# Side-chain changes in a minibinder against a DUF3313 domain-containing protein

The target is a DUF3313 domain-containing protein, and the binder is a 63-residue minibinder with three helices.

Target sequence: MKISRKFFTGAVLSSLVLAGCTSQITEKDQYSGFLPNYDGLVEVTTPSGDKALRWVAPGFNPNAYNTVVFNELQMYPAPKPDERVNMQTLDQLQTFTTTSVKNTLAQKYTVVANEQSVPAGGKALILHAAITGVTAANEGMKWYEVIPIAAVVGATSAATGHRDQNTELYIEADLVDAKSGLPVVKTVRKVFGKTLENDSQAITADDFKEAIKHVTNDMQALLK

Starting binder sequence: QPRYPSERSRREWAEYDRLADRFLDSPAGFSPEELRFLRQKAHKQPFGFRRKRRILRLLRALA

Modelled complex:
């Protein structure tokens, strides 16, 4: 059995794909209720390679606008922090994500905190955005529950119980035409931060910095 | 008009929080409708991983 490095690399990648049963798609029963409606959302693959739910109004033209109203990311529903996700982490996530979104928008638009600050004659979009979840998921628990018979014969809970945990960030947002009050973009996404080695490791804001770059890059690409 | 989040959504999460606190303190005396509501919202609970797991475990134990 003489296996080349190419074959080992292929086998490892295949194993990672098989072990990755975690979906990037937010299920309907996981929608927070932050948005007024979730109609028309369809699965897309974003330029960053992430999966997301998105709706874009027919005829939406990002170049028809020059201003975006956005103050800060909301946290919804009201957070109940615990041993793994504390209020400091949530505050840091909110601040970092808000700042990152503002900086990205400012590359194309005038960014103002409220509608009263829109320049005279300005054509504005309003961004409503919330972090709607910060969690960690043990992949083995989900895998074990879905494959009852083969898992009983071929696997042990101990082997899967020590698997890494995916950190997950849930985001819901829409863009609304300020004049009409109608949405022109809706998005619902779950992004993965750093993988944690066990269920005792605290979740930090740093765990999500790369994932948030994906979010802001994808937003920039949509608004190009 | 401030519709983010909707008033209905806020009321539902507030009701969930009250029922969940009561349930964790004493899981007895809940109606089937209340238990279904707790289960639906607990699956959606986005913060408080340990709290979510405790609620779902207790609900399974009552089934």

The site on the target combines loops with neighbouring strands and helical segments. It offers nonpolar surface at Phe34, Leu35, Pro36, Tyr76, Pro79 and Leu90, a strand running through Gly133, and charged groups that include Lys80, Glu83 and Asp174. The starting binder meets it with its N-terminal loop, its first helix, and the stretch from the end of its second helix into its third. All structures and outcomes here are computed, and none rests on measurement.

Trial 1. According to the prediction, the P5F/F49Y/R53E variant binds the target worse than the running best, which at this point is the starting design. Before the changes, binder Pro5 rests against target Phe34 and Tyr76, the backbone of binder Phe49 hydrogen-bonds to target Asp82, and binder Arg53 has no lasting contact. The variant cannot be placed reliably on the target, so its contacts are unknown. Replacing a rigid proline with a bulky ring may disturb the N-terminal loop, but the two changes in the third helix could also contribute. None is kept.

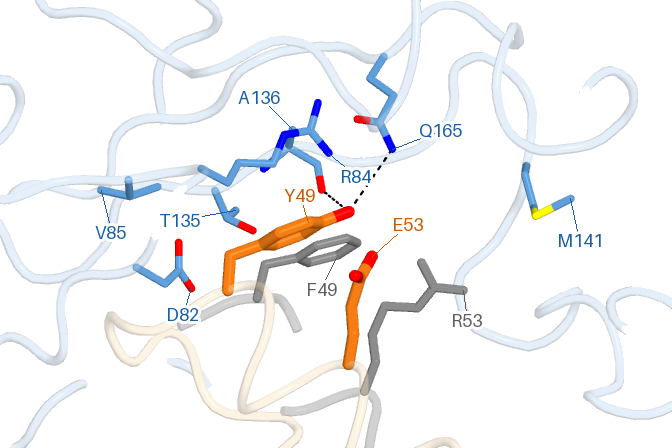
The F49Y and R53E changes, with old side chains in gray, new ones in orange, and target residues including Asp82, Thr135 and Met141 in blue. Here and below, any dashes link polar atoms that lie close in one sampled model; the description keeps to bonds found in a majority of the models.

Trial 2. Carrying Y4F, the binder is predicted to be impaired in binding relative to the running best. Binder Tyr4, in the N-terminal loop, lies against target Phe34, Leu35, Pro36 and His128 and hydrogen-bonds to Asp174. Phenylalanine keeps the ring and lacks only the hydroxyl, yet the variant has no dependable binding position. This suggests that the hydroxyl, probably through its bond to the carboxylate, helps anchor the loop. Tyr4 stays.

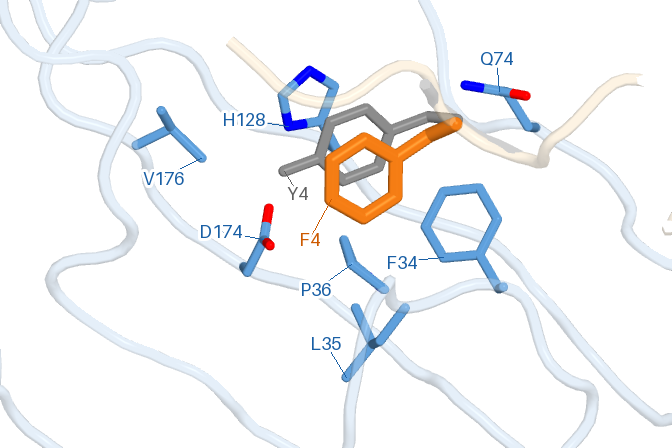
The Y4F change, with target Phe34, Leu35, Pro36, His128 and Asp174.

Trial 3. If Y4T/P5L is introduced into the running best, binding is expected to weaken greatly. Binder Tyr4 and Pro5 together cover target Phe34 and its surroundings, and without them the modelled complex is uncertain. Threonine has a hydroxyl but is probably too short to reach target Asp174 or replace the ring's packing, while leucine removes proline's restraint on the backbone. Their separate costs are unknown, and both are discarded.

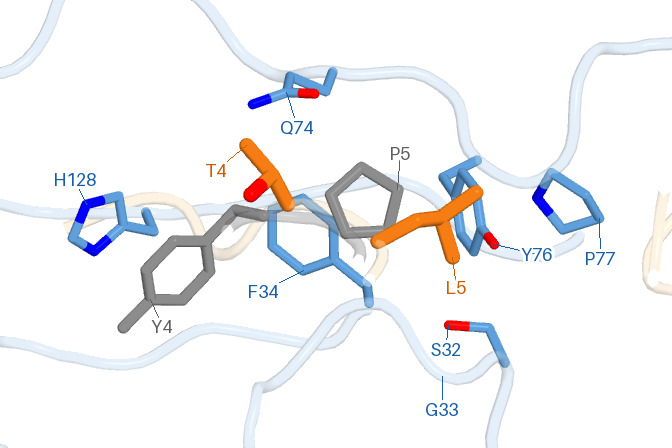
The Y4T/P5L variant laid onto the earlier design's pose, with target Phe34, Tyr76 and His128.

Trial 4. The prediction has the F47M variant binding about as well as the running best. Binder Phe47, in the loop between the second and third helices, touches target Pro79, Leu90, Gly133 and Val134. Methionine keeps the contacts with Pro79 and Leu90 but gives up those with the strand. A long, flexible, nonpolar side chain apparently fills enough of this hydrophobic patch to stand in for the ring. With nothing gained, Phe47 is retained.

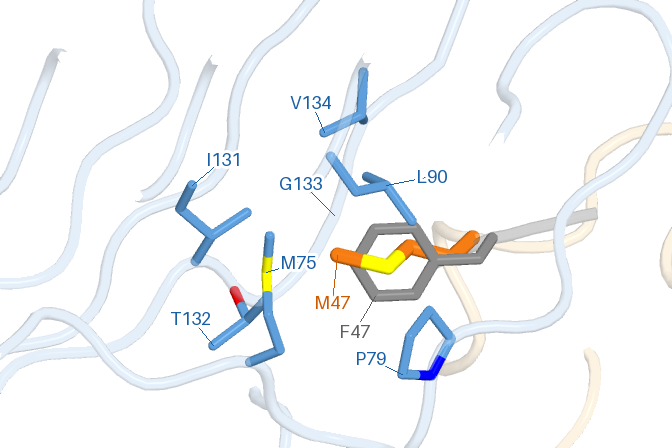
The F47M change, with target Pro79, Leu90, Gly133 and Val134.

Trial 5. With S9Y, the binder is severely impaired in predicted binding compared with the running best. Binder Ser9, in the first helix, sits against target Gly33 and hydrogen-bonds to Tyr76 and the backbone of Ser32. No trustworthy arrangement emerges for the variant. A serine this close to the target's main chain probably leaves no room for an aromatic ring, and tyrosine would hold its hydroxyl much farther out. The change is dropped.

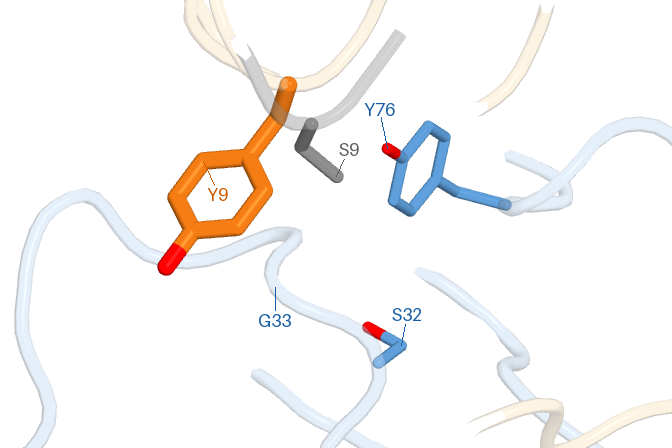
The S9Y change, with target Ser32, Gly33 and Tyr76.

Trial 6. If P46T/F49M is introduced into the running best, binding is predicted to improve. Binder Pro46, a loop residue, lies against target Pro77, Thr132 and Gly133. Thr46 instead hydrogen-bonds to the backbone of target Thr132, forms a main-chain hydrogen bond with Val134, and touches Tyr170. Unlike proline, threonine has both an amide hydrogen and a hydroxyl, which plausibly suits it to pairing with a strand. Meanwhile, binder position 49 trades its backbone bond to target Asp82 for packing against Thr135, and binder Phe47 gains contact with target Ile131. Neither change can be credited alone, and both are carried forward.

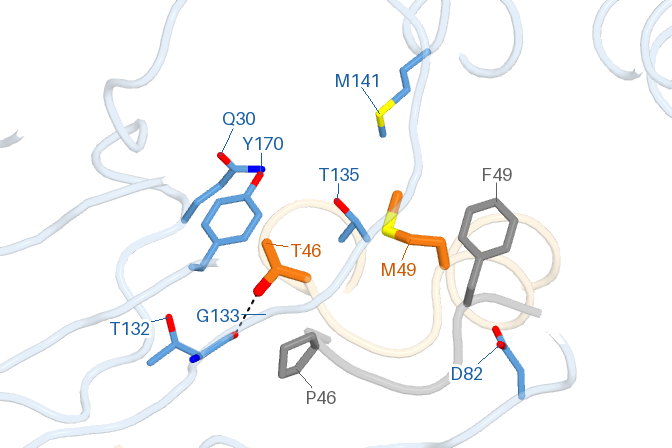
The P46T/F49M changes, with target Asp82, Thr132, Gly133, Thr135 and Tyr170.

Trial 7. According to the prediction, the D17N/F47Y/A61T variant binds worse than the new running best. Binder Tyr47 makes hydrogen bonds to the backbone of target Ile131 and Gly133 but loses the phenylalanine's packing against Met75, Leu90 and Ile131. In the first helix, binder Asn17 settles against target Lys80, which Asp17 only grazes, and in the third, Thr61 loses alanine's marginal contact with target Ile149. The new hydrogen bonds may fail to repay the lost nonpolar packing, although the other changes could share the blame. All three are set aside.

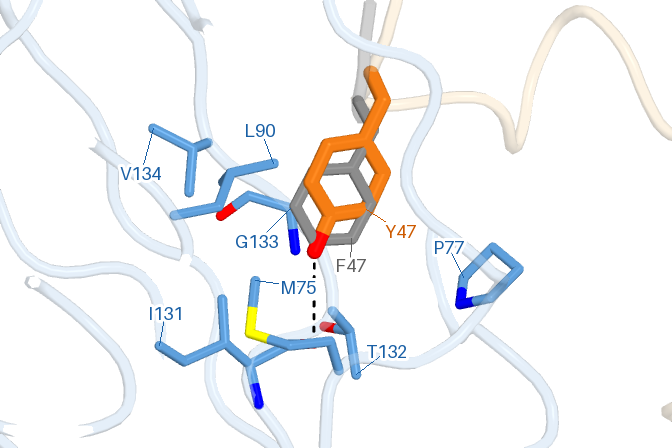
The F47Y change, with target Met75, Leu90, Ile131 and Gly133.

Trial 8. Carrying S9A/F47L, the binder falls far below the running best in computed binding. In the running best, binder Ser9 hydrogen-bonds to target Tyr76 and the backbone of Gly33, while binder Phe47 spans target Met75, Pro79, Leu90 and the strand from Ile131 to Val134. The variant's placement is unresolved. Alanine cannot make side-chain hydrogen bonds, and leucine has less reach than phenylalanine, so either loss, or both, could be responsible. Neither change is kept.

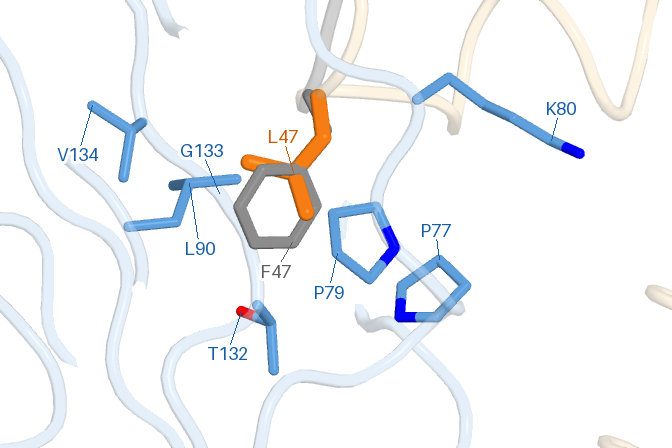
The F47L change, with target Pro79, Leu90, Gly133 and Val134.

Trial 9. If F47K is introduced into the running best, modelled binding weakens sharply. The change puts a charge where binder Phe47 meets target Met75, Pro79, Leu90 and Ile131, and no reliable complex results. Methionine, also long and flexible, is tolerated here in the starting design, so the likely problem is the cost of burying an ammonium group among nonpolar side chains. Phe47 remains.

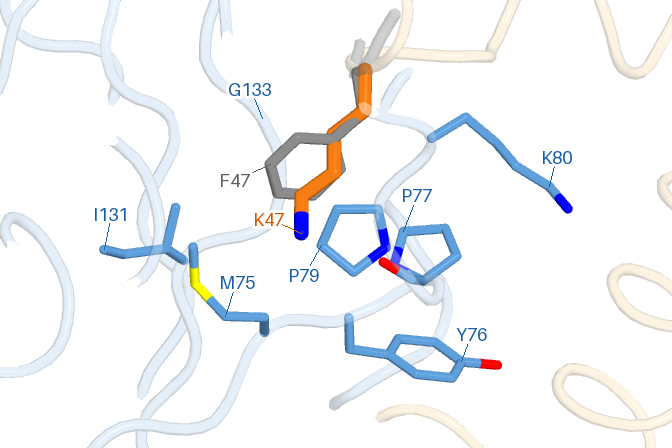
The F47K variant laid onto the earlier design's pose, with target Met75, Pro79, Lys80 and Ile131.

Trial 10. The A61Y variant is predicted to bind much like the running best. Binder Ala61, near the end of the third helix, only brushes target Ile149, and tyrosine finds no stable contact. The position seems to lie outside the working interface, where a larger side chain has little to grip or collide with. The change is not adopted.

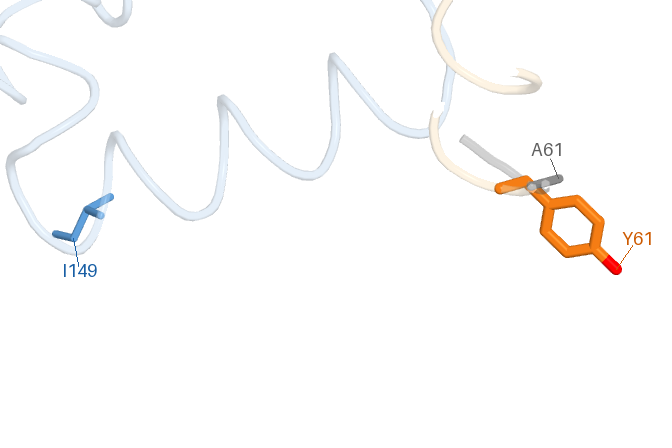
The A61Y change, with target Ile149.

Trial 11. Carrying L58R, the binder is essentially unchanged in predicted binding relative to the running best. Neither leucine nor arginine at this third-helix position makes a lasting contact with the target. The contrast with F47K suggests that the cost of a new positive charge depends on whether the interface has to accommodate it. Leu58 stays.

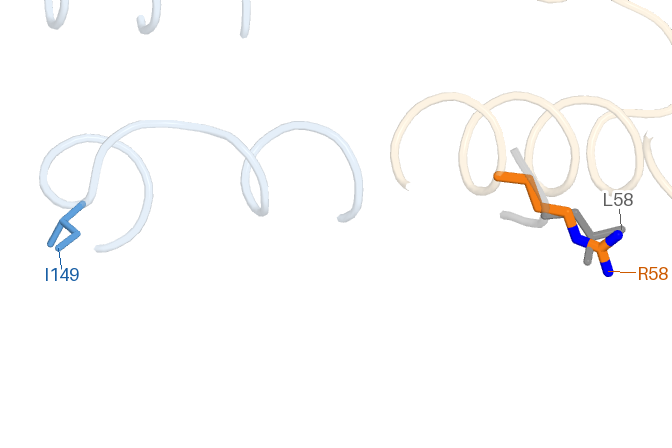
The L58R change, with target Ile149.

Trial 12. If R3S/S6P/R53K is introduced into the running best, binding is expected to improve. Binder Ser6 only skims target Gly33, whereas Pro6 lies against Phe34, Leu35 and Pro36. Binder Ser3 gains a faint contact with target Pro36, and Lys53 loses arginine's faint contact with target Trp143. The salt bridge from binder Arg50 to target Glu83 also disappears. Proline may help by adding nonpolar contact and stiffening the N-terminal loop, though its effect is not isolated. All three changes pass into the running best.

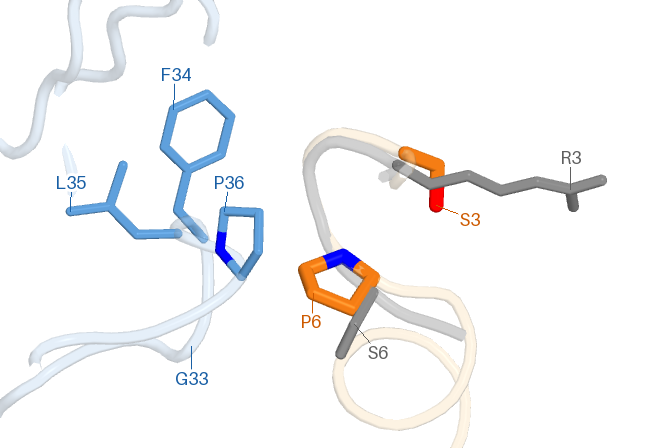
The S6P and R3S changes, with target Gly33, Phe34, Leu35 and Pro36.

Trial 13. According to the prediction, the K41M variant binds the target better than the running best. Binder position 41, in the second helix, has no persistent target contact as either lysine or methionine. Elsewhere, binder Lys44 gains packing against target Gln30, and binder Arg50 recovers its salt bridge with target Glu83. The effect may be indirect, since contacts at position 41 do not explain it. The change is carried forward.

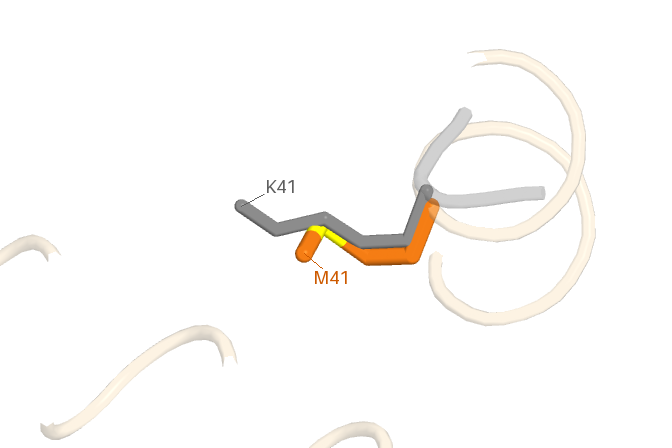
The K41M change, with no target residue near enough to be drawn.

Trial 14. Carrying R51Q, the binder is greatly impaired in predicted binding relative to the running best. Binder Arg51, early in the third helix, lies against target Lys80, bringing two positive charges close together. Neutral glutamine should remove that repulsion, yet the variant has no well-defined position on the target. Arginine's long side chain may supply useful packing or support the binder's local shape, but the contacts do not account for so large a loss. Arg51 is retained.

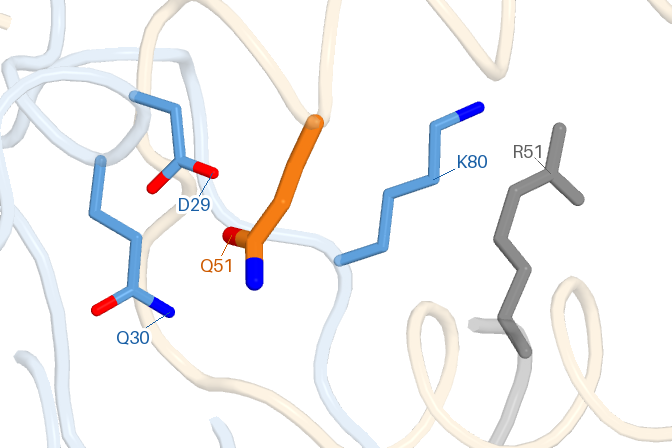
The R51Q variant laid onto the earlier design's pose, with target Asp29, Gln30 and Lys80.

Trial 15. If F47I/R50E is introduced into the running best, binding is predicted to weaken. Binder Ile47 still touches target Pro79, Thr132 and Gly133 but loses Pro77, Leu90, Ile131 and Val134. In the third helix, binder Glu50 gives up arginine's salt bridge with target Glu83 and instead rests against Asp82, bonding to it through the binder's backbone. Binder Arg8 gains a hydrogen bond to the backbone of target Pro36. Poorer filling of the hydrophobic patch and a negative charge beside two acidic residues are both plausible causes. Neither change is kept.

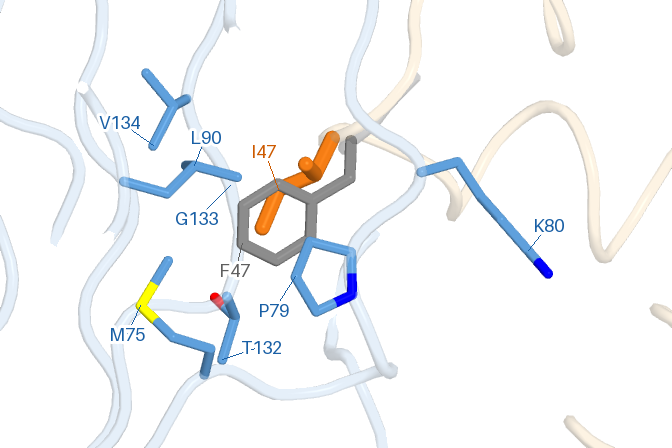
The F47I change, with target Pro79, Leu90, Thr132, Gly133 and Val134.

The best design overall is the one from trial 13. It carries R3S/S6P/K41M/P46T/F49M/R53K, has a confidently modelled interface, and is predicted to bind far better than the starting design.

Final binder sequence: QPSYPPERSRREWAEYDRLADRFLDSPAGFSPEELRFLRQMAHKQTFGMRRKKRILRLLRALA

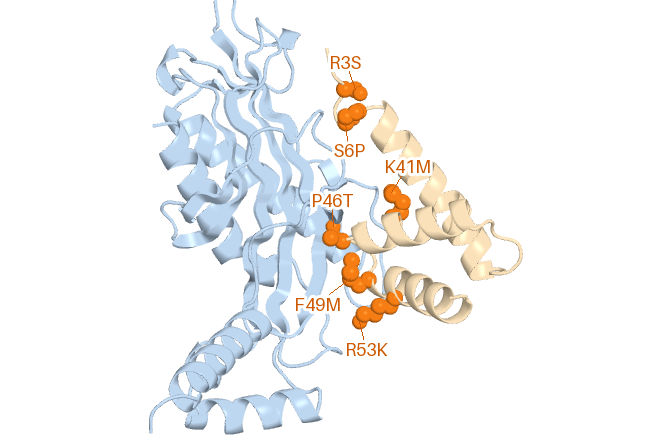
The whole final complex, with the target in pale blue, the binder in pale orange, and side chains that differ from the start as orange spheres.

Against this target, the predictions favor a binder that holds two neighbouring regions. In the first, binder Tyr4 supplies a ring for the target's Phe34 to Pro36 loop and a hydroxyl for Asp174, while binder Pro5 and Pro6 add compact, rigid packing. Binder Ser9 provides a small hydrogen-bonding side chain beside target Gly33 and Tyr76. Binder Trp13 and Lys44 also lie in the interface, although their importance is untested.

In the second region, the predictions favor a large nonpolar residue at binder position 47, phenylalanine or possibly methionine, against target Pro79 and Leu90. They favor binder Thr46 and Met49 as a pair along the target strand from Thr132 to Thr135, and they support keeping binder Arg50 opposite target Glu83 and binder Arg51 beside target Lys80. Methionine is preferred to lysine at binder position 41 despite making no direct contact.

The changes to avoid, on these predictions, are removing the hydroxyl of binder Tyr4, putting a bulky ring at position 9, placing a positive charge at position 47, and exchanging Arg51 for glutamine. Tyrosine, leucine or isoleucine at position 47 and glutamate at position 50 are also suspect, though each appears only alongside other changes.